The target is the addiction module toxin RelE from Coriobacteriaceae.

Target sequence: MHRYEILATRRFEDDLDTALSWRLREVGRSSAARLYSTYLSKLDTLETFPLLGGRVEGSEYRCTAIGGYIAVYSVDEAARVVTLMRLFHMSADWRARLLADEIEDRPN

Starting nanobody, numbered sequentially rather than by an antibody scheme: QLQLVESGGGLVQAGGSMRLSCAASGSISGAMMGWHRQAPGKQRELVAAITSGTGVYDDSVKGRFTISRDNTKNTVYLQMNSLKVEDTAVYYCARFPSSTVGATYWGQGTQVTVSS

Structure prediction before any mutation:
Amino acid sequence: MHRYEILATRRFEDDLDTALSWRLREVGRSSAARLYSTYLSKLDTLETFPLLGGRVEGSEYRCTAIGGYIAVYSVDEAARVVTLMRLFHMSADWRARLLADEIEDRPN
Amino acid sequence: QLQLVESGGGLVQAGGSMRLSCAASGSISGAMMGWHRQAPGKQRELVAAITSGTGVYDDSVKGRFTISRDNTKNTVYLQMNSLKVEDTAVYYCARFPSSTVGATYWGQGTQVTVSS
Repeated sequence: MHRYEILATRRFEDDLDTALSWRLREVGRSSAARLYSTYLSKLDTLETFPLLGGRVEGSEYRCTAIGGYIAVYSVDEAARVVTLMRLFHMSADWRARLLADEIEDRPN
Repeated sequence: QLQLVESGGGLVQAGGSMRLSCAASGSISGAMMGWHRQAPGKQRELVAAITSGTGVYDDSVKGRFTISRDNTKNTVYLQMNSLKVEDTAVYYCARFPSSTVGATYWGQGTQVTVSS
């Protein structure tokens, strides 16, 4: 089985930085280290099983959990590429935030 | 293909210091970078990782090791202080997926040996 390539947008990179920083400050170093390890494990899973995550209603994106966060990603099956788009805390209204971001280019 | 080359390893006495470098053949700006290590007979384990500005450390190295990056030189560093015999391992640099590099890349590793 050919593995998928994983890309991460700059927005996802910023989201991950925010998540790790928050865990470090508000919970502790062990919690931040576990989030990091869970993220690495998820990368390996997505390379093999990119369609495992559920579809995000109203979009072409999929989502999957990473240690108390929701990673939103897209899959290009023809190119065999997964693109990590966003990382939200599970308790946030992340579907609304995701959809708002997609329409943020609207004229004011 | 992105290449990562570690350097700076070697023999050091316990209590000493050592700085590892990881030079990337392409931009690391915005990417998560990491240092992992593997001691003989053990699994590779996290040492430290850094995002654009947040460092994450395993409990075994807290307060003794510092990860840093210089994006203008495409280089990641690991400053190791107060070294212990149990820090003896091969240290690997890693670069994780970004907007420009779609695979996790690992360096070839650099040996660190801490003698008592």

Nothing here has been measured at the bench; every structure and every effect on binding is a computational prediction.

## Variant 1: Gly53 to Thr

Predicted affinity after Gly53 to Thr stands below that of the parent sequence, the best design so far. In the binder's CDR2 loop, Gly53 only grazes the target's Asp17. The variant cannot be placed reliably on the target, so it is only an inference that threonine, which branches close to the backbone, strains this loop. Gly53 stays.

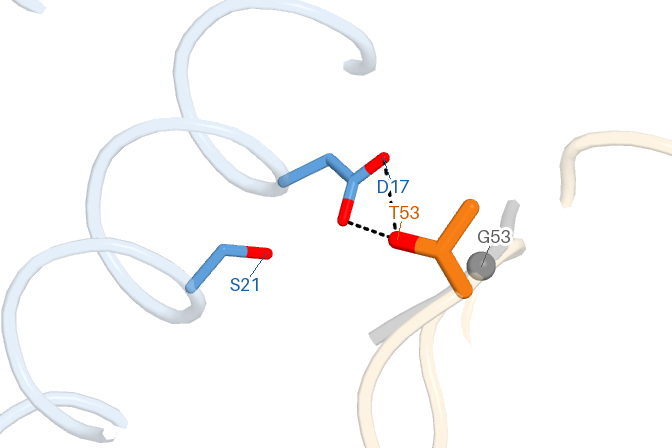
Gly53 to Thr near target Asp17 and Ser21, with the old residue in gray, the new side chain in orange and target residues in blue. These views use one predicted model apiece and draw its polar contacts as dashes; the discussion ignores those that don't recur across predictions.

## Variant 2: Ser98 to Asn

The change is Ser98 to Asn, and the binder's modelled hold on the target becomes much looser. Ser98, in CDR3, makes a backbone-to-backbone hydrogen bond with Ala8 on a target strand. With asparagine, no dependable binding arrangement emerges. Backbone pairing draws two chains close together, which may leave little room for a larger side chain. Ser98 stays.

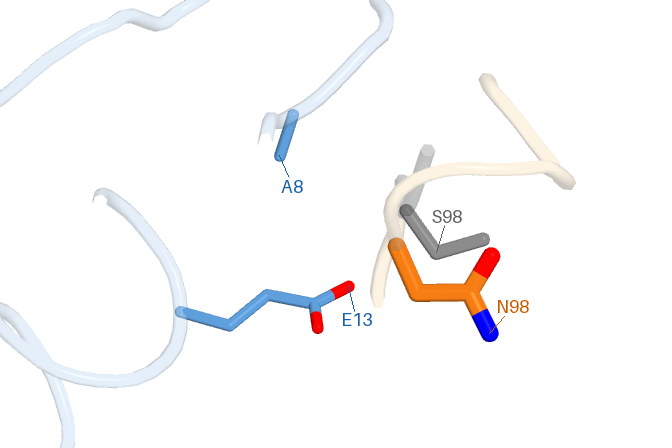
Ser98 to Asn, with target Ala8 and Glu13.

## Variant 3: Met32 to Phe and Ser52 to Lys

Between the parent sequence and the variant carrying Met32 to Phe and Ser52 to Lys, the better predicted binder is the parent. Met32, in CDR1, rests against target Leu16, Tyr36 and Tyr39, while Ser52, in CDR2, hardly reaches target Asp17. The variant's placement is uncertain, so contacts cannot explain the loss, and neither mutation can be blamed alone. The pair is dropped.

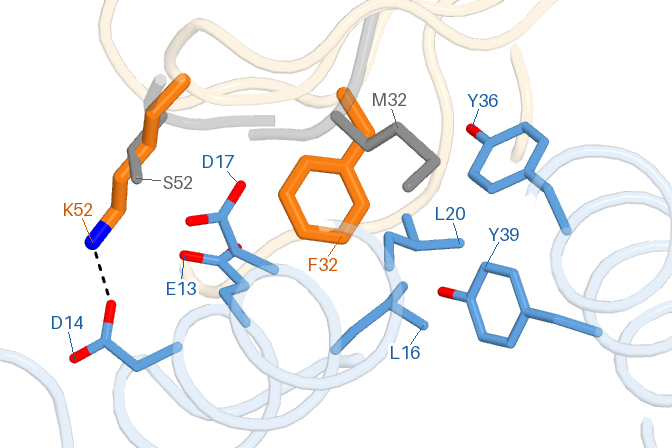
Met32 to Phe and Ser52 to Lys, with target residues including Asp14, Leu16, Asp17 and Tyr36.

## Variant 4: Ser52 to Lys

Bearing Ser52 to Lys alone, the binder is predicted to bind more strongly. Where serine brushes target Asp17, the longer, positively charged lysine forms a salt bridge with target Asp14, a plausible source of the gain on this acidic stretch of helix. Binder Ser99 also gains contact with target Thr9. Lys52 joins the parent sequence.

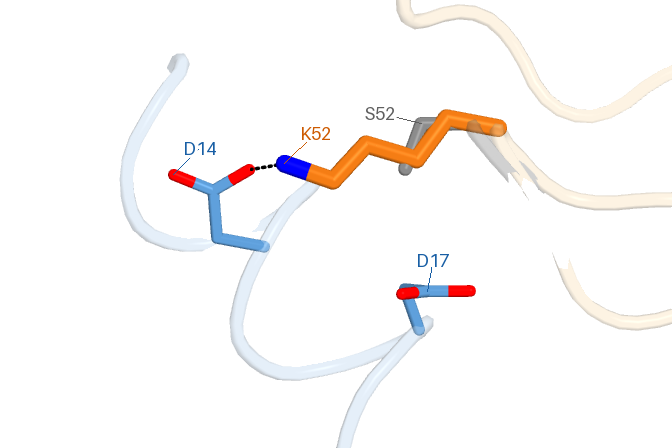
Ser52 to Lys, with target Asp14 and Asp17.

## Variant 5: Ala103 to Ser

Here Ala103 to Ser raises predicted binding. The CDR3 alanine lies at the edge of contact with target Glu5 and Ile6, whereas serine makes a backbone-to-backbone hydrogen bond with that isoleucine. Alanine has the same backbone atoms, so the new side chain may act by adjusting how the loop sits. Binder Lys62 also no longer lies near the like charge of target Arg29. Ser103 is carried forward.

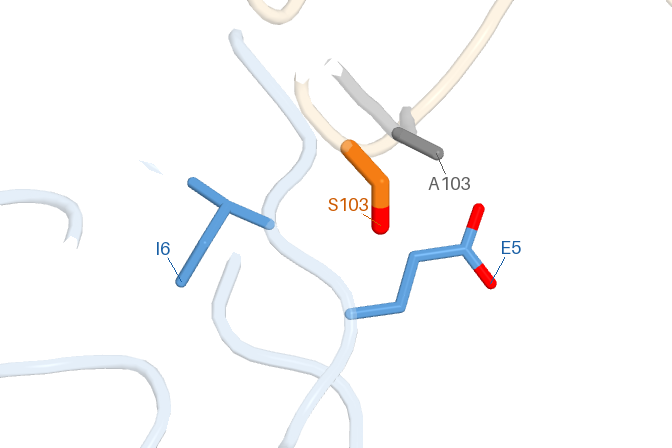
Ala103 to Ser, with target Glu5 and Ile6.

## Variant 6: Thr54 to Val and Ser98 to Leu

Computed affinity after Thr54 to Val and Ser98 to Leu falls far below that of the parent sequence. Thr54, in CDR2, hydrogen-bonds to target Asp17 and lies against target Leu20 and Ser21. Valine keeps its shape but lacks the hydroxyl, while leucine adds bulk where Ser98 pairs with target Ala8. Either could hurt, and there is no trustworthy structure to consult. Neither is kept.

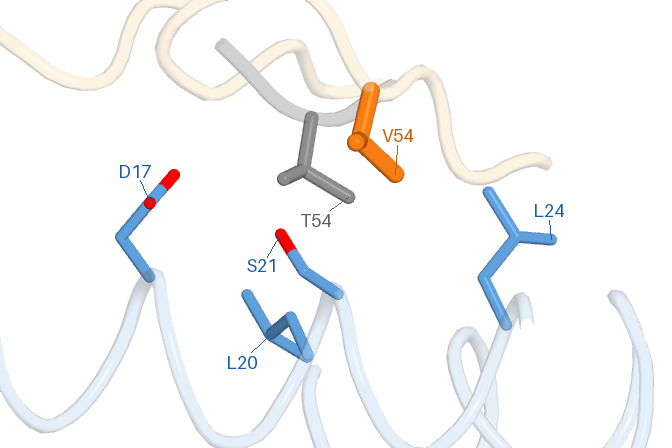
Thr54 to Val, with target Asp17, Leu20, Ser21 and Leu24.

## Variant 7: Lys52 to Leu

Changing Lys52 to Leu leaves the binder's predicted grip far looser. Leucine contacts target Asp14 and Asp17, but the salt bridge is gone, and binder Lys62 again sits near target Arg29. A hydrocarbon side chain offers carboxylates no compensating charge, which suggests that position 52 needs more than something to fill the space. Lys52 remains.

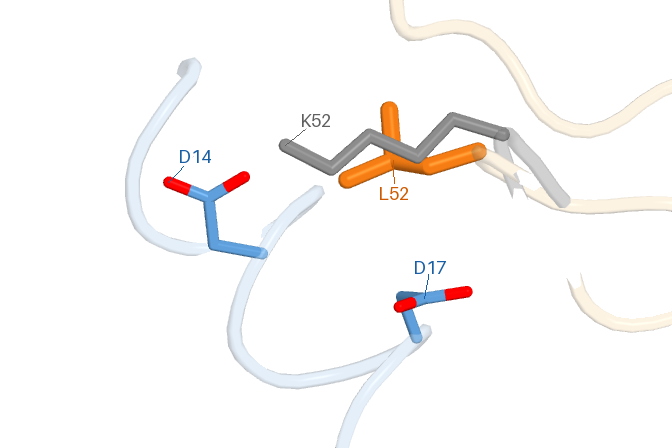
Lys52 to Leu, with target Asp14 and Asp17.

## Variant 8: Ser99 to Leu

Of the parent sequence and the Ser99 to Leu variant, the parent is expected to bind better. Leucine preserves this CDR3 position's backbone pairing with target Ala8 and adds packing against target Ala8 and Thr9. However, a backbone hydrogen bond to target Glu13 disappears, and binder Met32 loses contact with target Tyr39. The new packing apparently fails to repay these losses, and Ser99 stays.

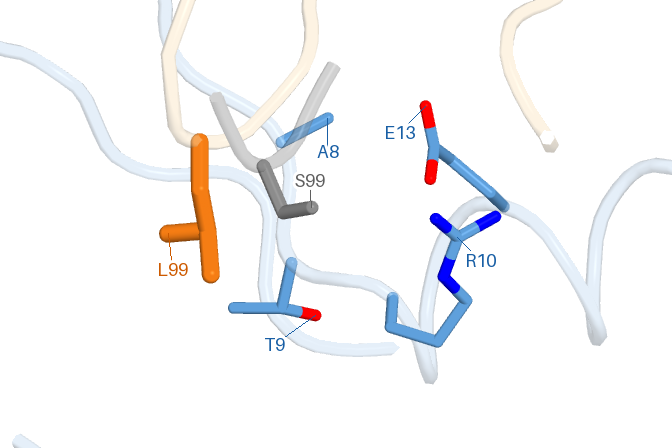
Ser99 to Leu, with target Ala8, Thr9, Arg10 and Glu13.

## Variant 9: Met32 to Phe

With Met32 to Phe, the binder is modelled as binding more strongly. Methionine touches target Leu16, Tyr36 and Tyr39, while phenylalanine settles against target Glu13 and Leu16. The rigid ring may fit that helix better, although binder His36 loses its hydrogen bond and packing with target Tyr36.

Phe32 is carried forward. Notice that Phe32 and Lys52 together fare worse in variant 3, where position 103 is still alanine. The surrounding sequence may matter, but the contacts do not show how.

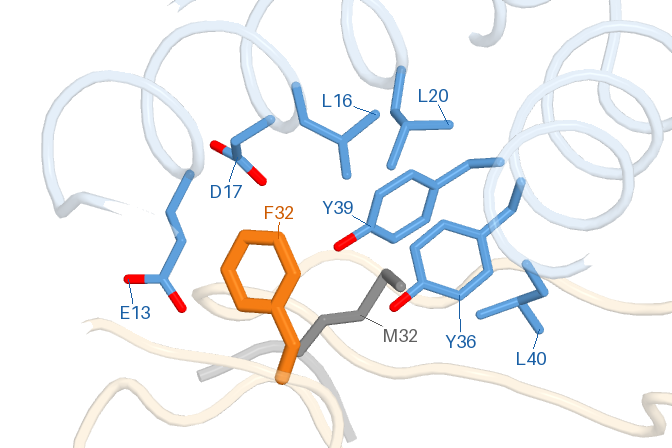
Met32 to Phe, with target residues including Glu13, Leu16, Tyr36 and Tyr39.

## Variant 10: Ser103 to Thr

Here Ser103 to Thr sharply lowers computed binding. Serine bonds to the backbone of target Ile6 through both its own backbone and its hydroxyl. Threonine scarcely reaches that residue, and binder Gly102 takes over the backbone pairing. Threonine still has a hydroxyl, so its extra methyl branch is the likely difficulty, perhaps through crowding. The mutation is dropped.

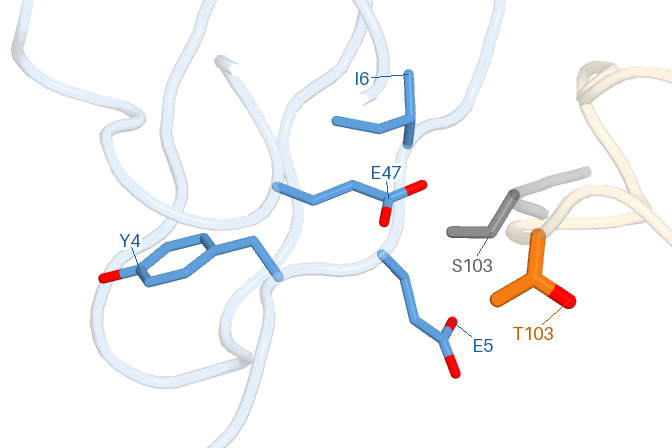
Ser103 to Thr, with target Tyr4, Glu5, Ile6 and Glu47.

## Variant 11: Phe32 to Pro

Predicted affinity after Phe32 to Pro is below that of the parent sequence. The ring's packing against target Glu13 and Leu16 gives way to a glancing contact with target Tyr36. Proline is probably too short to fill the space, and it also constrains the CDR1 backbone. Phe32 remains.

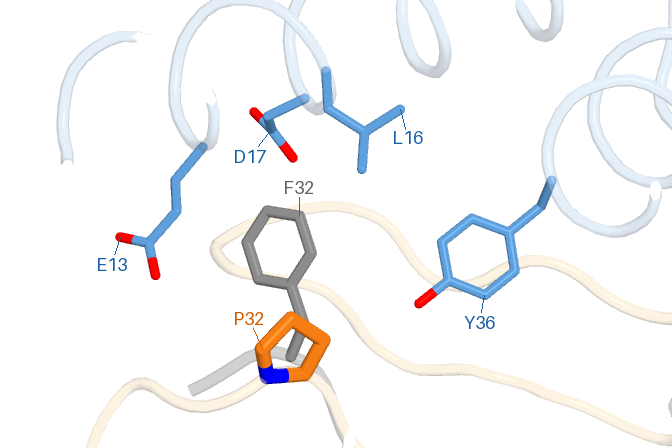
Phe32 to Pro, with target Glu13, Leu16, Asp17 and Tyr36.

## Variant 12: Gly55 to Thr

The mutation is Gly55 to Thr, and the modelled hold on the target tightens. At this CDR2 position both residues only skim target Leu24, so the contacts do not explain the gain. Replacing a flexible glycine might steady the loop, but that is conjecture. Thr55 joins the parent sequence.

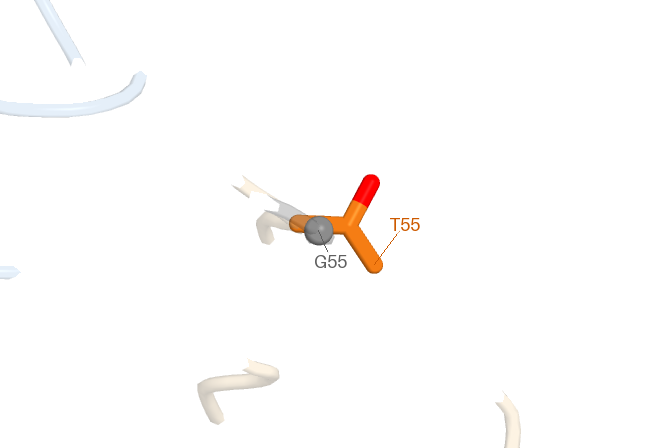
Gly55 to Thr, with no target residue close enough to be drawn.

## Variant 13: Gly53 to Leu and Val101 to Ile

Between the parent sequence and the variant with Gly53 to Leu and Val101 to Ile, neither is clearly the better predicted binder. Leu53 keeps the backbone hydrogen bond to target Asp17 and adds packing against it. In CDR3, Ile101 is as marginal to target Ile6 and Leu7 as valine is. Extra contact need not improve a design, and the parent sequence is unchanged.

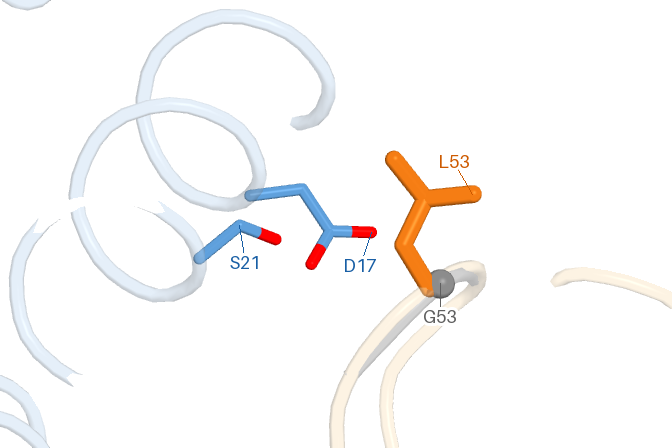
Gly53 to Leu, with target Asp17 and Ser21.

## Variant 14: Val56 to Tyr and Thr104 to Ile

Carrying Val56 to Tyr and Thr104 to Ile, the binder is predicted to bind much less strongly. Val56, in CDR2, sits against target Ala32 and Tyr36. Tyrosine gives up the latter, reaches target Leu20 and Leu24, and hydrogen-bonds to target Asp17, which loses its bond to binder Thr54. In CDR3, Ile104 turns a faint contact with target Leu43 into packing against target Leu40 and Leu43. Disturbed CDR2 bonding may be the cost, but the two effects cannot be separated. Both mutations are dropped.

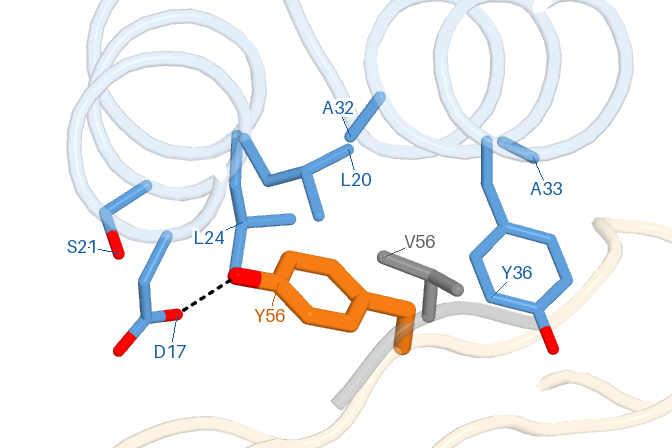
Val56 to Tyr, with target residues including Asp17, Leu20, Leu24, Ala32 and Tyr36.

## Variant 15: Ser98 to Ile

Here Ser98 to Ile greatly lowers predicted binding. The parent's Ser98 pairs with the backbone of target Ala8, but the variant yields no convincing complex. Polar asparagine and nonpolar isoleucine fare alike, which points to size more than polarity as the problem. Ser98 stays.

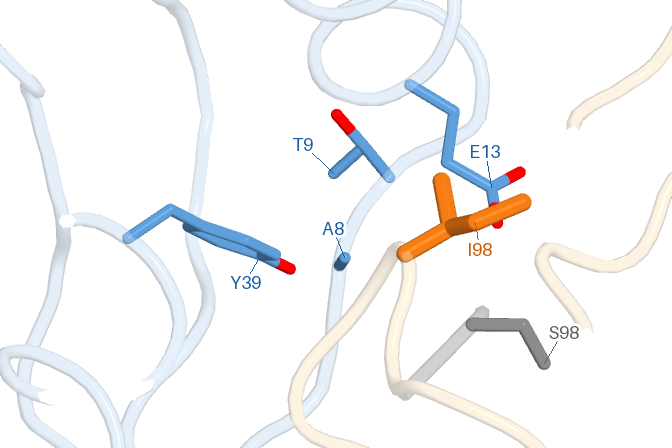
Ser98 to Ile, laid onto the parent's pose, with target Ala8, Thr9, Glu13 and Tyr39.

## Variant 16: Phe96 to Tyr and Ser103 to Arg

Computed affinity after Phe96 to Tyr and Ser103 to Arg stands above that of the parent sequence. Tyr96, in CDR3, keeps phenylalanine's packing against target Tyr36 and Leu40. Arg103 loses serine's hydrogen bonds to target Ile6, and binder Gly102 picks up the backbone pairing. The same exchange accompanies a large loss in variant 10, so these contacts do not explain the gain, and neither mutation can be credited alone. Both are kept.

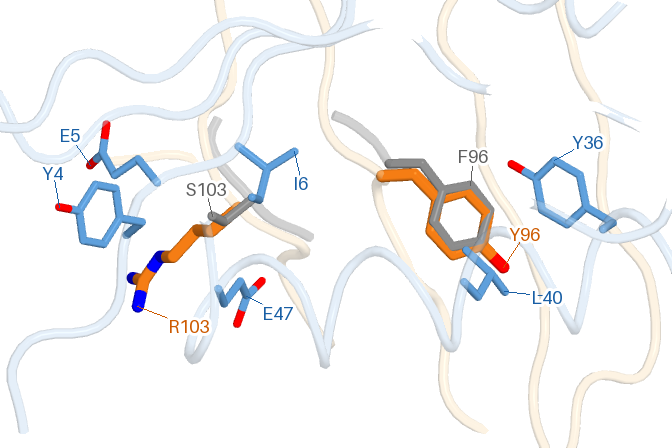
Phe96 to Tyr and Ser103 to Arg, with target residues including Glu5, Ile6, Tyr36, Leu40 and Glu47.

## The resulting design

Variant 16 is the best overall and is predicted to bind far better than the starting nanobody. It carries Met32 to Phe, Ser52 to Lys, Gly55 to Thr, Phe96 to Tyr and, by way of serine, Ala103 to Arg.

Final sequence: QLQLVESGGGLVQAGGSMRLSCAASGSISGAFMGWHRQAPGKQRELVAAITKGTTVYDDSVKGRFTISRDNTKNTVYLQMNSLKVEDTAVYYCARYPSSTVGRTYWGQGTQVTVSS

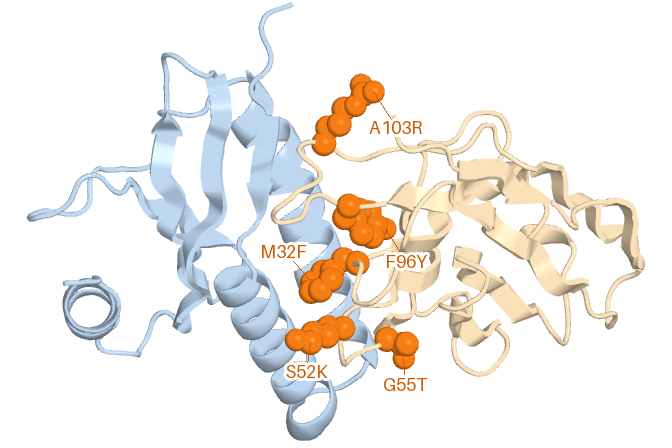
The whole final complex, with the target in pale blue, the binder in pale orange and side chains that differ from the start as orange spheres.

## What this target wants

Along the target's acidic helix, the predictions favor a positive charge at binder position 52 to meet target Asp14, and phenylalanine at 32 against target Glu13 and Leu16. Binder Thr51 and the Gly53 backbone hydrogen-bond to target Asp17, while binder Thr54 bonds to target Ser21. Threonine is also preferred to glycine at 55, for unclear reasons.

Around target Tyr36, the favored design offers a largely hydrophobic surface made of binder Leu46, Ala49, a compact Val56 and an aromatic ring at 96. Along the target's strand it relies on backbone pairing, with binder Ser98 and Ser99 meeting target Ala8 and binder Gly102 meeting target Ile6, against which binder Pro97 also rests.

Within the binder, the predictions argue most strongly against enlarging Ser98, trading Lys52 for leucine, placing threonine at 103, or combining Tyr56 with Ile104. They also disfavor proline at 32, threonine at 53 and leucine at 99. Overall, they favor matched charge and close backbone pairing over bulk that merely adds contact.